The target is a VRR-NUC domain-containing protein from Bacillota.

Target sequence: MLEKDIEKFLNDNIKKLGGRSYKFVSPGNSGVPDRIIFLPGGRIYFVELKTKKGRPSALQKLQRRRFKELGHEVYLLYGMEDVKVFLNGIT

Starting nanobody sequence: QVQLQESGGGLVQAGGSLRLSCTTSGRTFFLQVISWFRQAPGEEREFVGAIRLSGGSTYYADSVKGRFTISRDNAKNTFYLQMNSLKTEDTAVYYCAASKSGDYDDTEYVNYWGQGTQVTVSS

All structures and binding outcomes here are computed predictions, untested by experiment.

## Step 1: Arg52

What happens when Arg52, in the starting binder's CDR2, changes to Phe?

The variant ranks far worse than the start, which remains the reference, the best design so far. Arg52 forms a salt bridge with Asp82 on a target helix, and with Phe there is no reliable model of the complex. An uncharged ring cannot replace that pairing, which probably explains the loss.

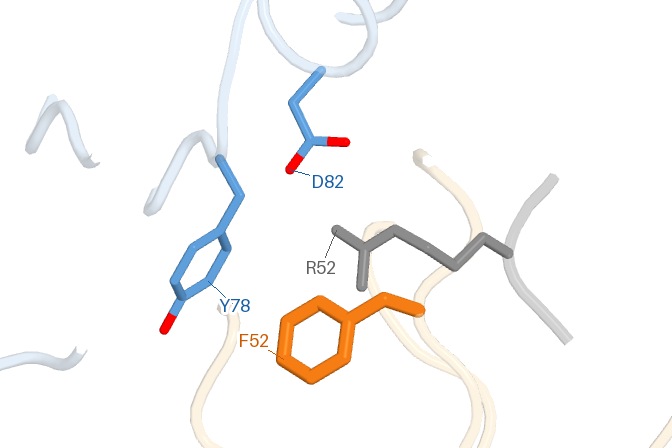
Arg52 to Phe near target Tyr78 and Asp82, with the old side chain gray, the new one orange and target residues blue. The close-ups each come from a single predicted structure, whose polar contacts are dashed; the text follows the consensus of the predictions, so the two can differ.

## Step 2: Ser54 and Ser101

How does the binder fare with Ser54 to Thr in CDR2 and Ser101 to Val in CDR3?

The pair is predicted to impair binding severely. In the reference, Ser54 rests against target Glu81, while Ser101 hydrogen-bonds to target Arg64 and the backbone of target Leu76. The variant cannot be placed with confidence. Thr keeps a hydroxyl and Val does not, so position 101 is the likelier cause, though neither edit is tested alone.

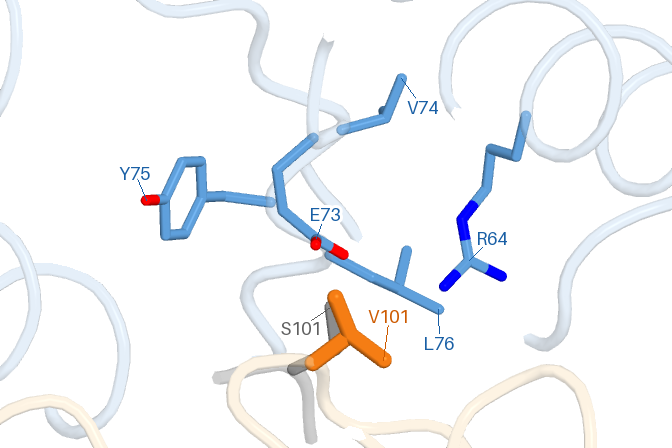
Ser101 to Val, with target Arg64 and Glu73 through Leu76.

## Step 3: Ser101 and Tyr109

What follows from two CDR3 edits, Ser101 to Leu and Tyr109 to Glu?

Together they are expected to reduce affinity sharply, and no dependable bound structure emerges. Leu lacks the hydrogen-bonding hydroxyl of Ser101, and Glu removes the ring from a position that lies against target Arg64. Either loss could be responsible.

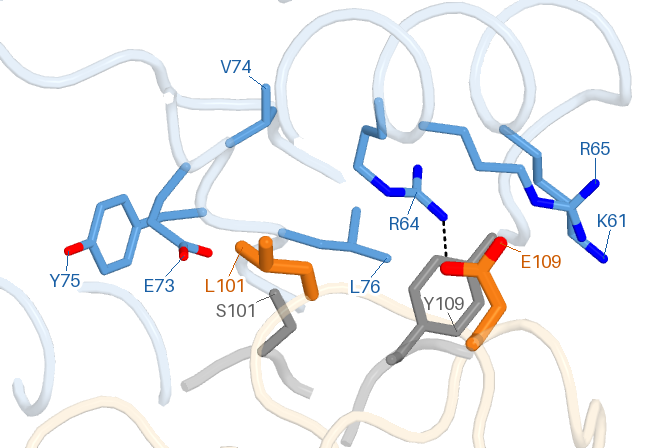
Ser101 to Leu and Tyr109 to Glu, with target Lys61, Arg64, Arg65 and Leu76.

## Step 4: Gly102 and Val110

Where does a design with Gly102 to Lys and Val110 to Tyr, both in CDR3, rank?

It ranks much worse, and its position on the target is uncertain. Gly102 shares a backbone-to-backbone hydrogen bond with Leu76 on a target strand, whereas Val110 only grazes target Lys68. Backbones this close may leave no room for Lys, although the bulkier Tyr could also contribute.

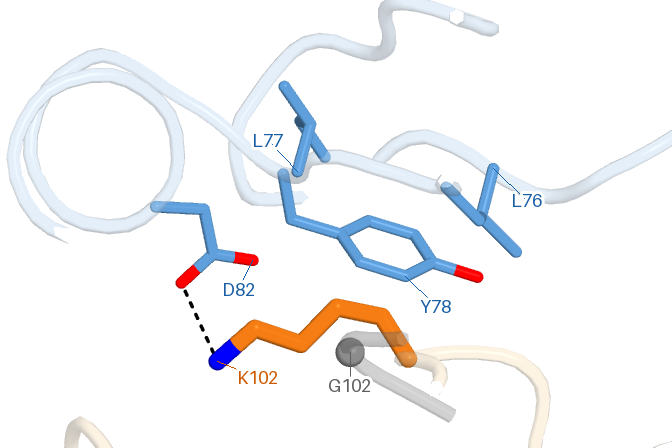
Gly102 to Lys beside target Leu76, Leu77, Tyr78 and Asp82.

## Step 5: Lys100 and Gly102

What do Lys100 to Phe and Gly102 to Glu do in the same loop?

They are predicted to impair binding greatly. Lys100 lies against target Tyr75, next to the strand residue that Gly102 bonds with. The variant yields no trustworthy complex, so its contacts are unknown. Crowding at position 102 is again plausible, but so is a cost from removing the lysine's charge.

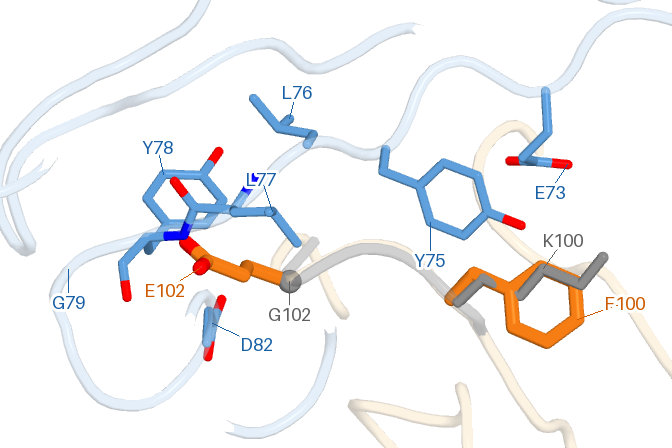
Lys100 to Phe and Gly102 to Glu, laid onto the reference pose, with target Glu73, Tyr75, Leu76 and Asp82.

## Step 6: Gln32 and Gly102

How does Gln32 to His, in CDR1, combine with Gly102 to Lys?

The combination ranks far worse and has no convincing binding mode. In the reference, Gln32 touches target Asp82 and Val85 and hydrogen-bonds to the backbone of that Asp82. Every variant replacing Gly102 has fared badly, suggesting a need for glycine, but each carries a second edit.

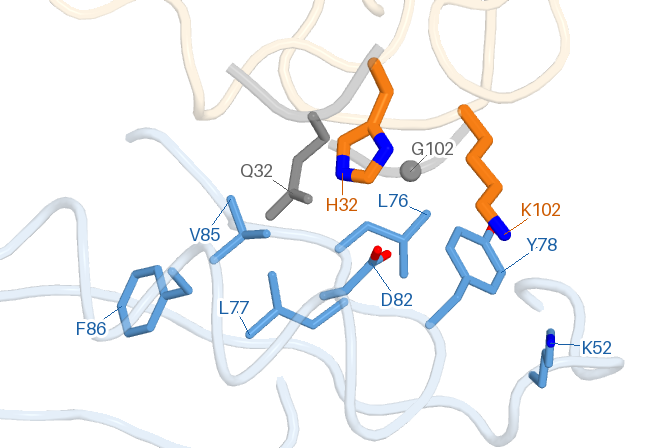
Gln32 to His and Gly102 to Lys, with target Leu76, Asp82, Val85 and Phe86.

## Step 7: Ser101

What does Ser101 to Phe do on its own?

This edit is expected to reduce affinity steeply. The serine's hydrogen bonds to target Arg64 and Leu76 give way to a complex that cannot be modelled reliably. Val, Leu and Phe are all larger and nonpolar, so the site appears to need a small polar side chain.

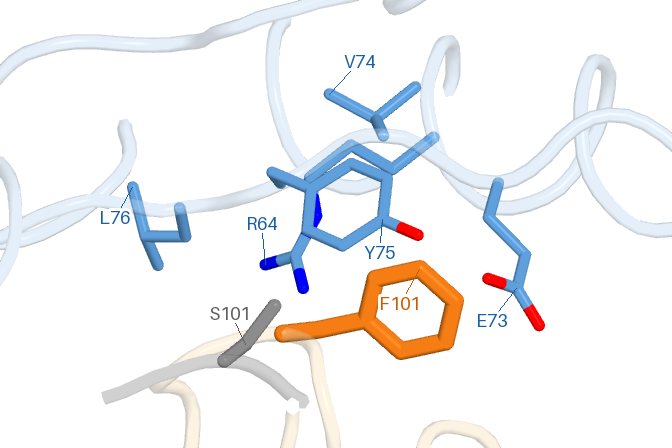
Ser101 to Phe near target Arg64 and Glu73 through Leu76.

## Step 8: Tyr109

What is the effect of Tyr109 to Phe, which removes one hydroxyl?

It is predicted to improve binding greatly, and the variant becomes the reference. Tyr109 contacts target Arg64, while Phe109 nestles against Lys61, Arg64 and Arg65 on that helix. These charged residues have long hydrocarbon stems, which may suit a fully nonpolar ring.

Nearby, binder Asp106 gains a salt bridge with target Lys61. Binder Asp103 trades its hydrogen bond and packing with target Tyr78 for contact with target Leu76.

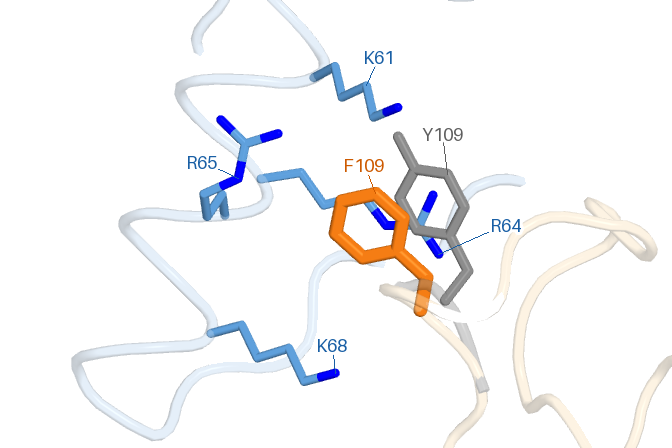
Tyr109 to Phe, with target Lys61, Arg64, Arg65 and Lys68.

## Step 9: Glu108

With Phe109 in place, how does Glu108 to Asp compare?

It ranks much worse than the new reference. Glu108 forms salt bridges with target Lys61 and Arg65, and its backbone hydrogen-bonds to target Lys68. Asp keeps only the packing and salt bridge with Arg65. The charge is unchanged, so the shorter reach is the likely problem.

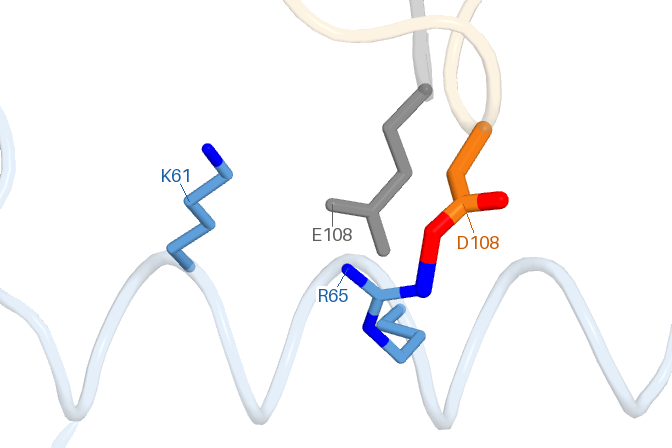
Glu108 to Asp beside target Lys61 and Arg65.

## Step 10: Lys100

What comes of reversing a CDR3 charge with Lys100 to Glu?

The reversal is expected to reduce affinity drastically. Lys100 sits against target Glu73 and Tyr75 in this reference, and with Glu the binder finds no clear placement. Repulsion from target Glu73 is plausible, and a preference for positive charge would also fit the Phe variant in step 5.

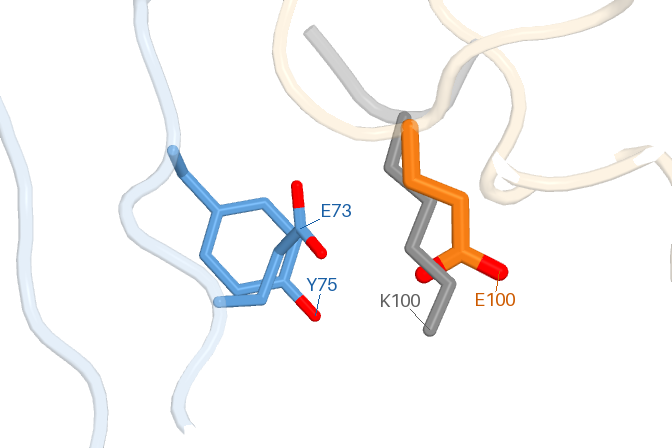
Lys100 to Glu, with target Glu73 and Tyr75.

## Step 11: Phe30 and Phe109

How do Phe30 to Tyr in CDR1 and Phe109 to Asp in CDR3 affect the design?

They are predicted to impair binding heavily, leaving the bound arrangement unresolved. Phe30 touches target Gly89, and Phe109 covers target Lys61, Arg64 and Arg65. As in step 3, an acid at 109 complements those charges but sacrifices the ring. Packing seems to matter more, though Tyr30 may share the blame.

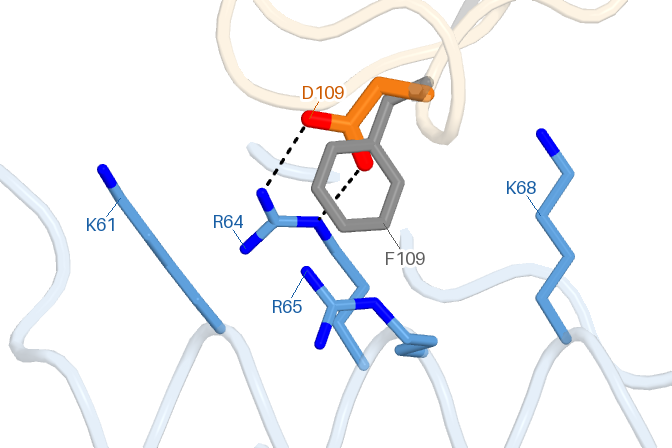
Phe109 to Asp near target Lys61, Arg64, Arg65 and Lys68.

## Step 12: Phe30 and Gly55

What results from Phe30 to Leu together with Gly55 to Asp in CDR2?

The pair is expected to enhance affinity, and both edits join Phe109 in the reference. Leu30 keeps the contact with target Gly89 and adds target Tyr75 and Phe86, perhaps because a branched chain fits there better than a ring. Gly55 has no stable partner, whereas Asp55 forms a salt bridge with Lys52 in a target loop.

Binder Gln32 also gains contact with target Leu77, and binder Ser54 a hydrogen bond to target Asp82. Either edit, or both, could account for the gain.

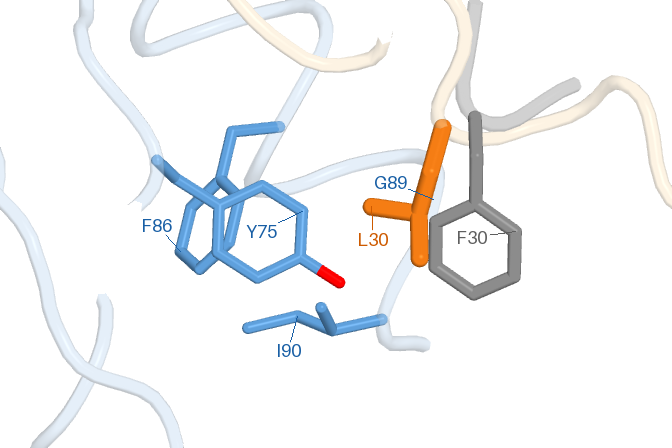
Phe30 to Leu, with target Tyr75, Phe86, Gly89 and Ile90.

## Step 13: Glu108 again

How does Glu108 to Asp behave in this updated reference?

Once more it ranks far worse. Asp retains the salt bridge with target Arg65 but loses the packing there and the backbone hydrogen bond to target Lys68. Binder Gln32 also lets go of target Asp82 and Val85. New contacts, including a salt bridge from binder Asp106 to target Arg65, apparently do not compensate.

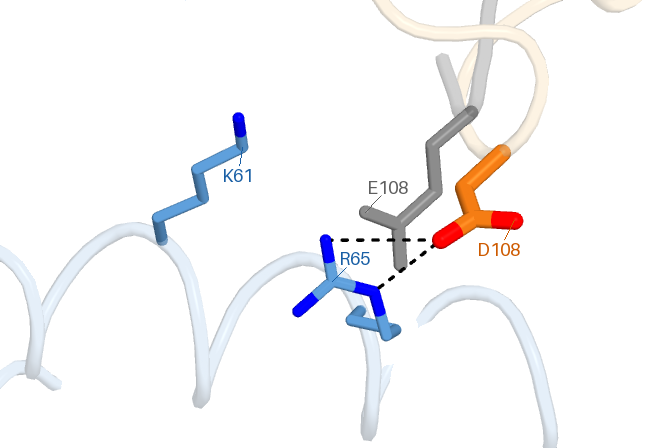
Glu108 to Asp, with target Lys61 and Arg65.

## Step 14: Gln32 and Ser54

What happens with Gln32 to His and Ser54 to Leu?

These edits are predicted to impair binding markedly. His32 still touches target Asp82 and Val85 and hydrogen-bonds to Asp82, but the glutamine's bond to the target backbone and its contact with target Leu77 disappear. Leu54 stays against target Glu81 without the serine's hydrogen bond to target Asp82. Binder Leu30 also loses target Tyr75 and Phe86, hinting that one or both edits shift CDR1.

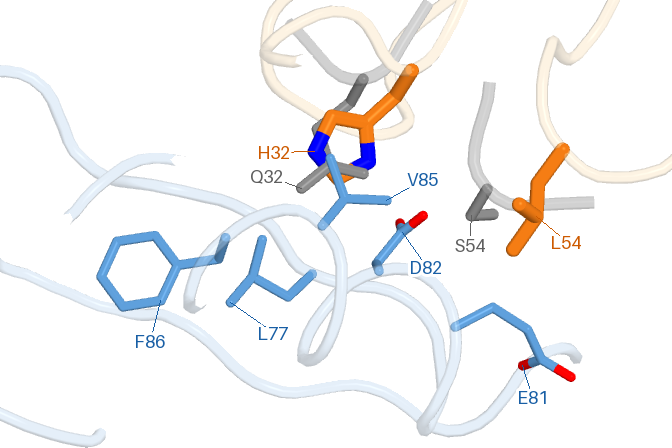
Gln32 to His and Ser54 to Leu, with target Leu77, Glu81, Asp82 and Val85.

## Step 15: Val110

Where does Val110 to Gln, in CDR3, leave the design?

It ranks much worse. The backbone of Val110 hydrogen-bonds to target Lys68, while Gln110 makes no lasting target contact. Binder Leu30 loses target Tyr75 and Phe86, and binder Gln32 loses target Leu77, although binder Arg52 and Ser101 gain packing. Val may help shape the loop, which would also fit the Tyr variant in step 4, but the contacts do not establish this.

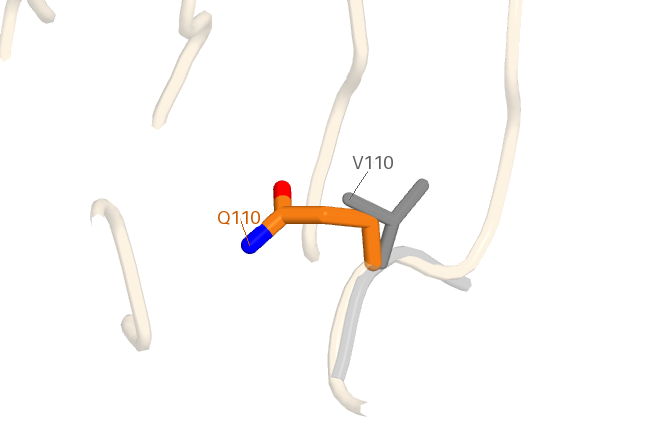
Val110 to Gln, with no target residue close enough to be drawn.

## Step 16: Gln32 and Asp103

What is the effect of Gln32 to Leu in CDR1 with Asp103 to Arg in CDR3?

The pair is expected to reduce affinity substantially. Leu32 still meets target Asp82 and Val85 but lacks the backbone hydrogen bond and the contact with target Leu77. Asp103 forms a salt bridge with target Arg64. Arg103 instead hydrogen-bonds to target Tyr78 and the backbone of target Gly54, and sits close to the like charge of target Arg55. The lost polar pairings and this repulsion may outweigh the new bonds.

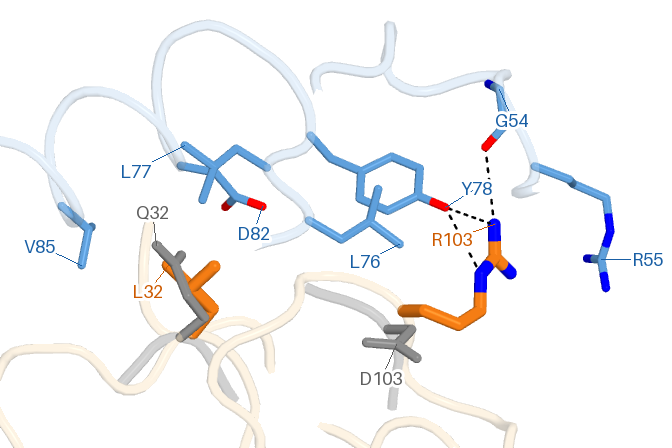
Asp103 to Arg and Gln32 to Leu, with target Gly54, Arg55, Tyr78, Asp82 and Val85.

## What the predictions favor

The best design comes from step 12 and carries Phe30 to Leu, Gly55 to Asp and Tyr109 to Phe. It ranks far better than the start, and its interface is modelled with confidence.

Final sequence: QVQLQESGGGLVQAGGSLRLSCTTSGRTFLLQVISWFRQAPGEEREFVGAIRLSDGSTYYADSVKGRFTISRDNAKNTFYLQMNSLKTEDTAVYYCAASKSGDYDDTEFVNYWGQGTQVTVSS

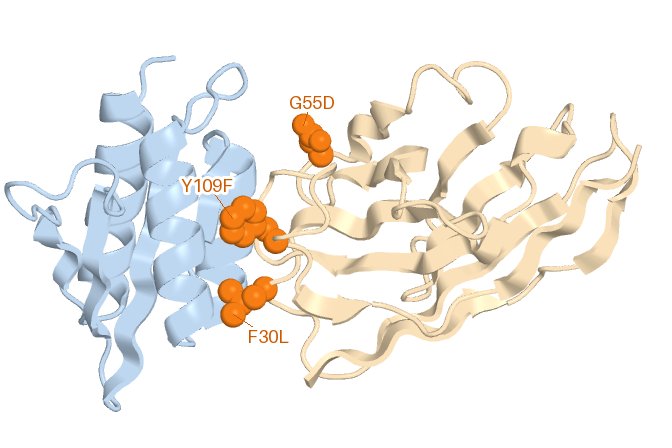
The whole final complex, with the target pale blue, the binder pale orange and side chains that differ from the start as orange spheres.

Against the target's basic helix, from Lys61 to Lys68, the predictions favor a nonpolar ring at binder position 109, surrounded by Asp103, Asp106 and the longer Glu108, with Val110 alongside. Along the target stretch from Glu73 to Leu76, they favor a positive Lys100, a small polar Ser101 and probably glycine at 102.

On the target helix bearing Asp82, the favored binder residues are Arg52 for its salt bridge and, on the evidence of paired edits, hydrogen-bonding Gln32 and Ser54 and a nonpolar Leu30. Binder Asp55 supplies an acid for target Lys52.

The predictions argue against bulk at binder position 101, an acid at 100, a shorter acid at 108, Phe at 52 and Gln at 110. With less certainty, because other edits accompany them, they also disfavor side chains at 102, a positive charge at 103 and acids at 109.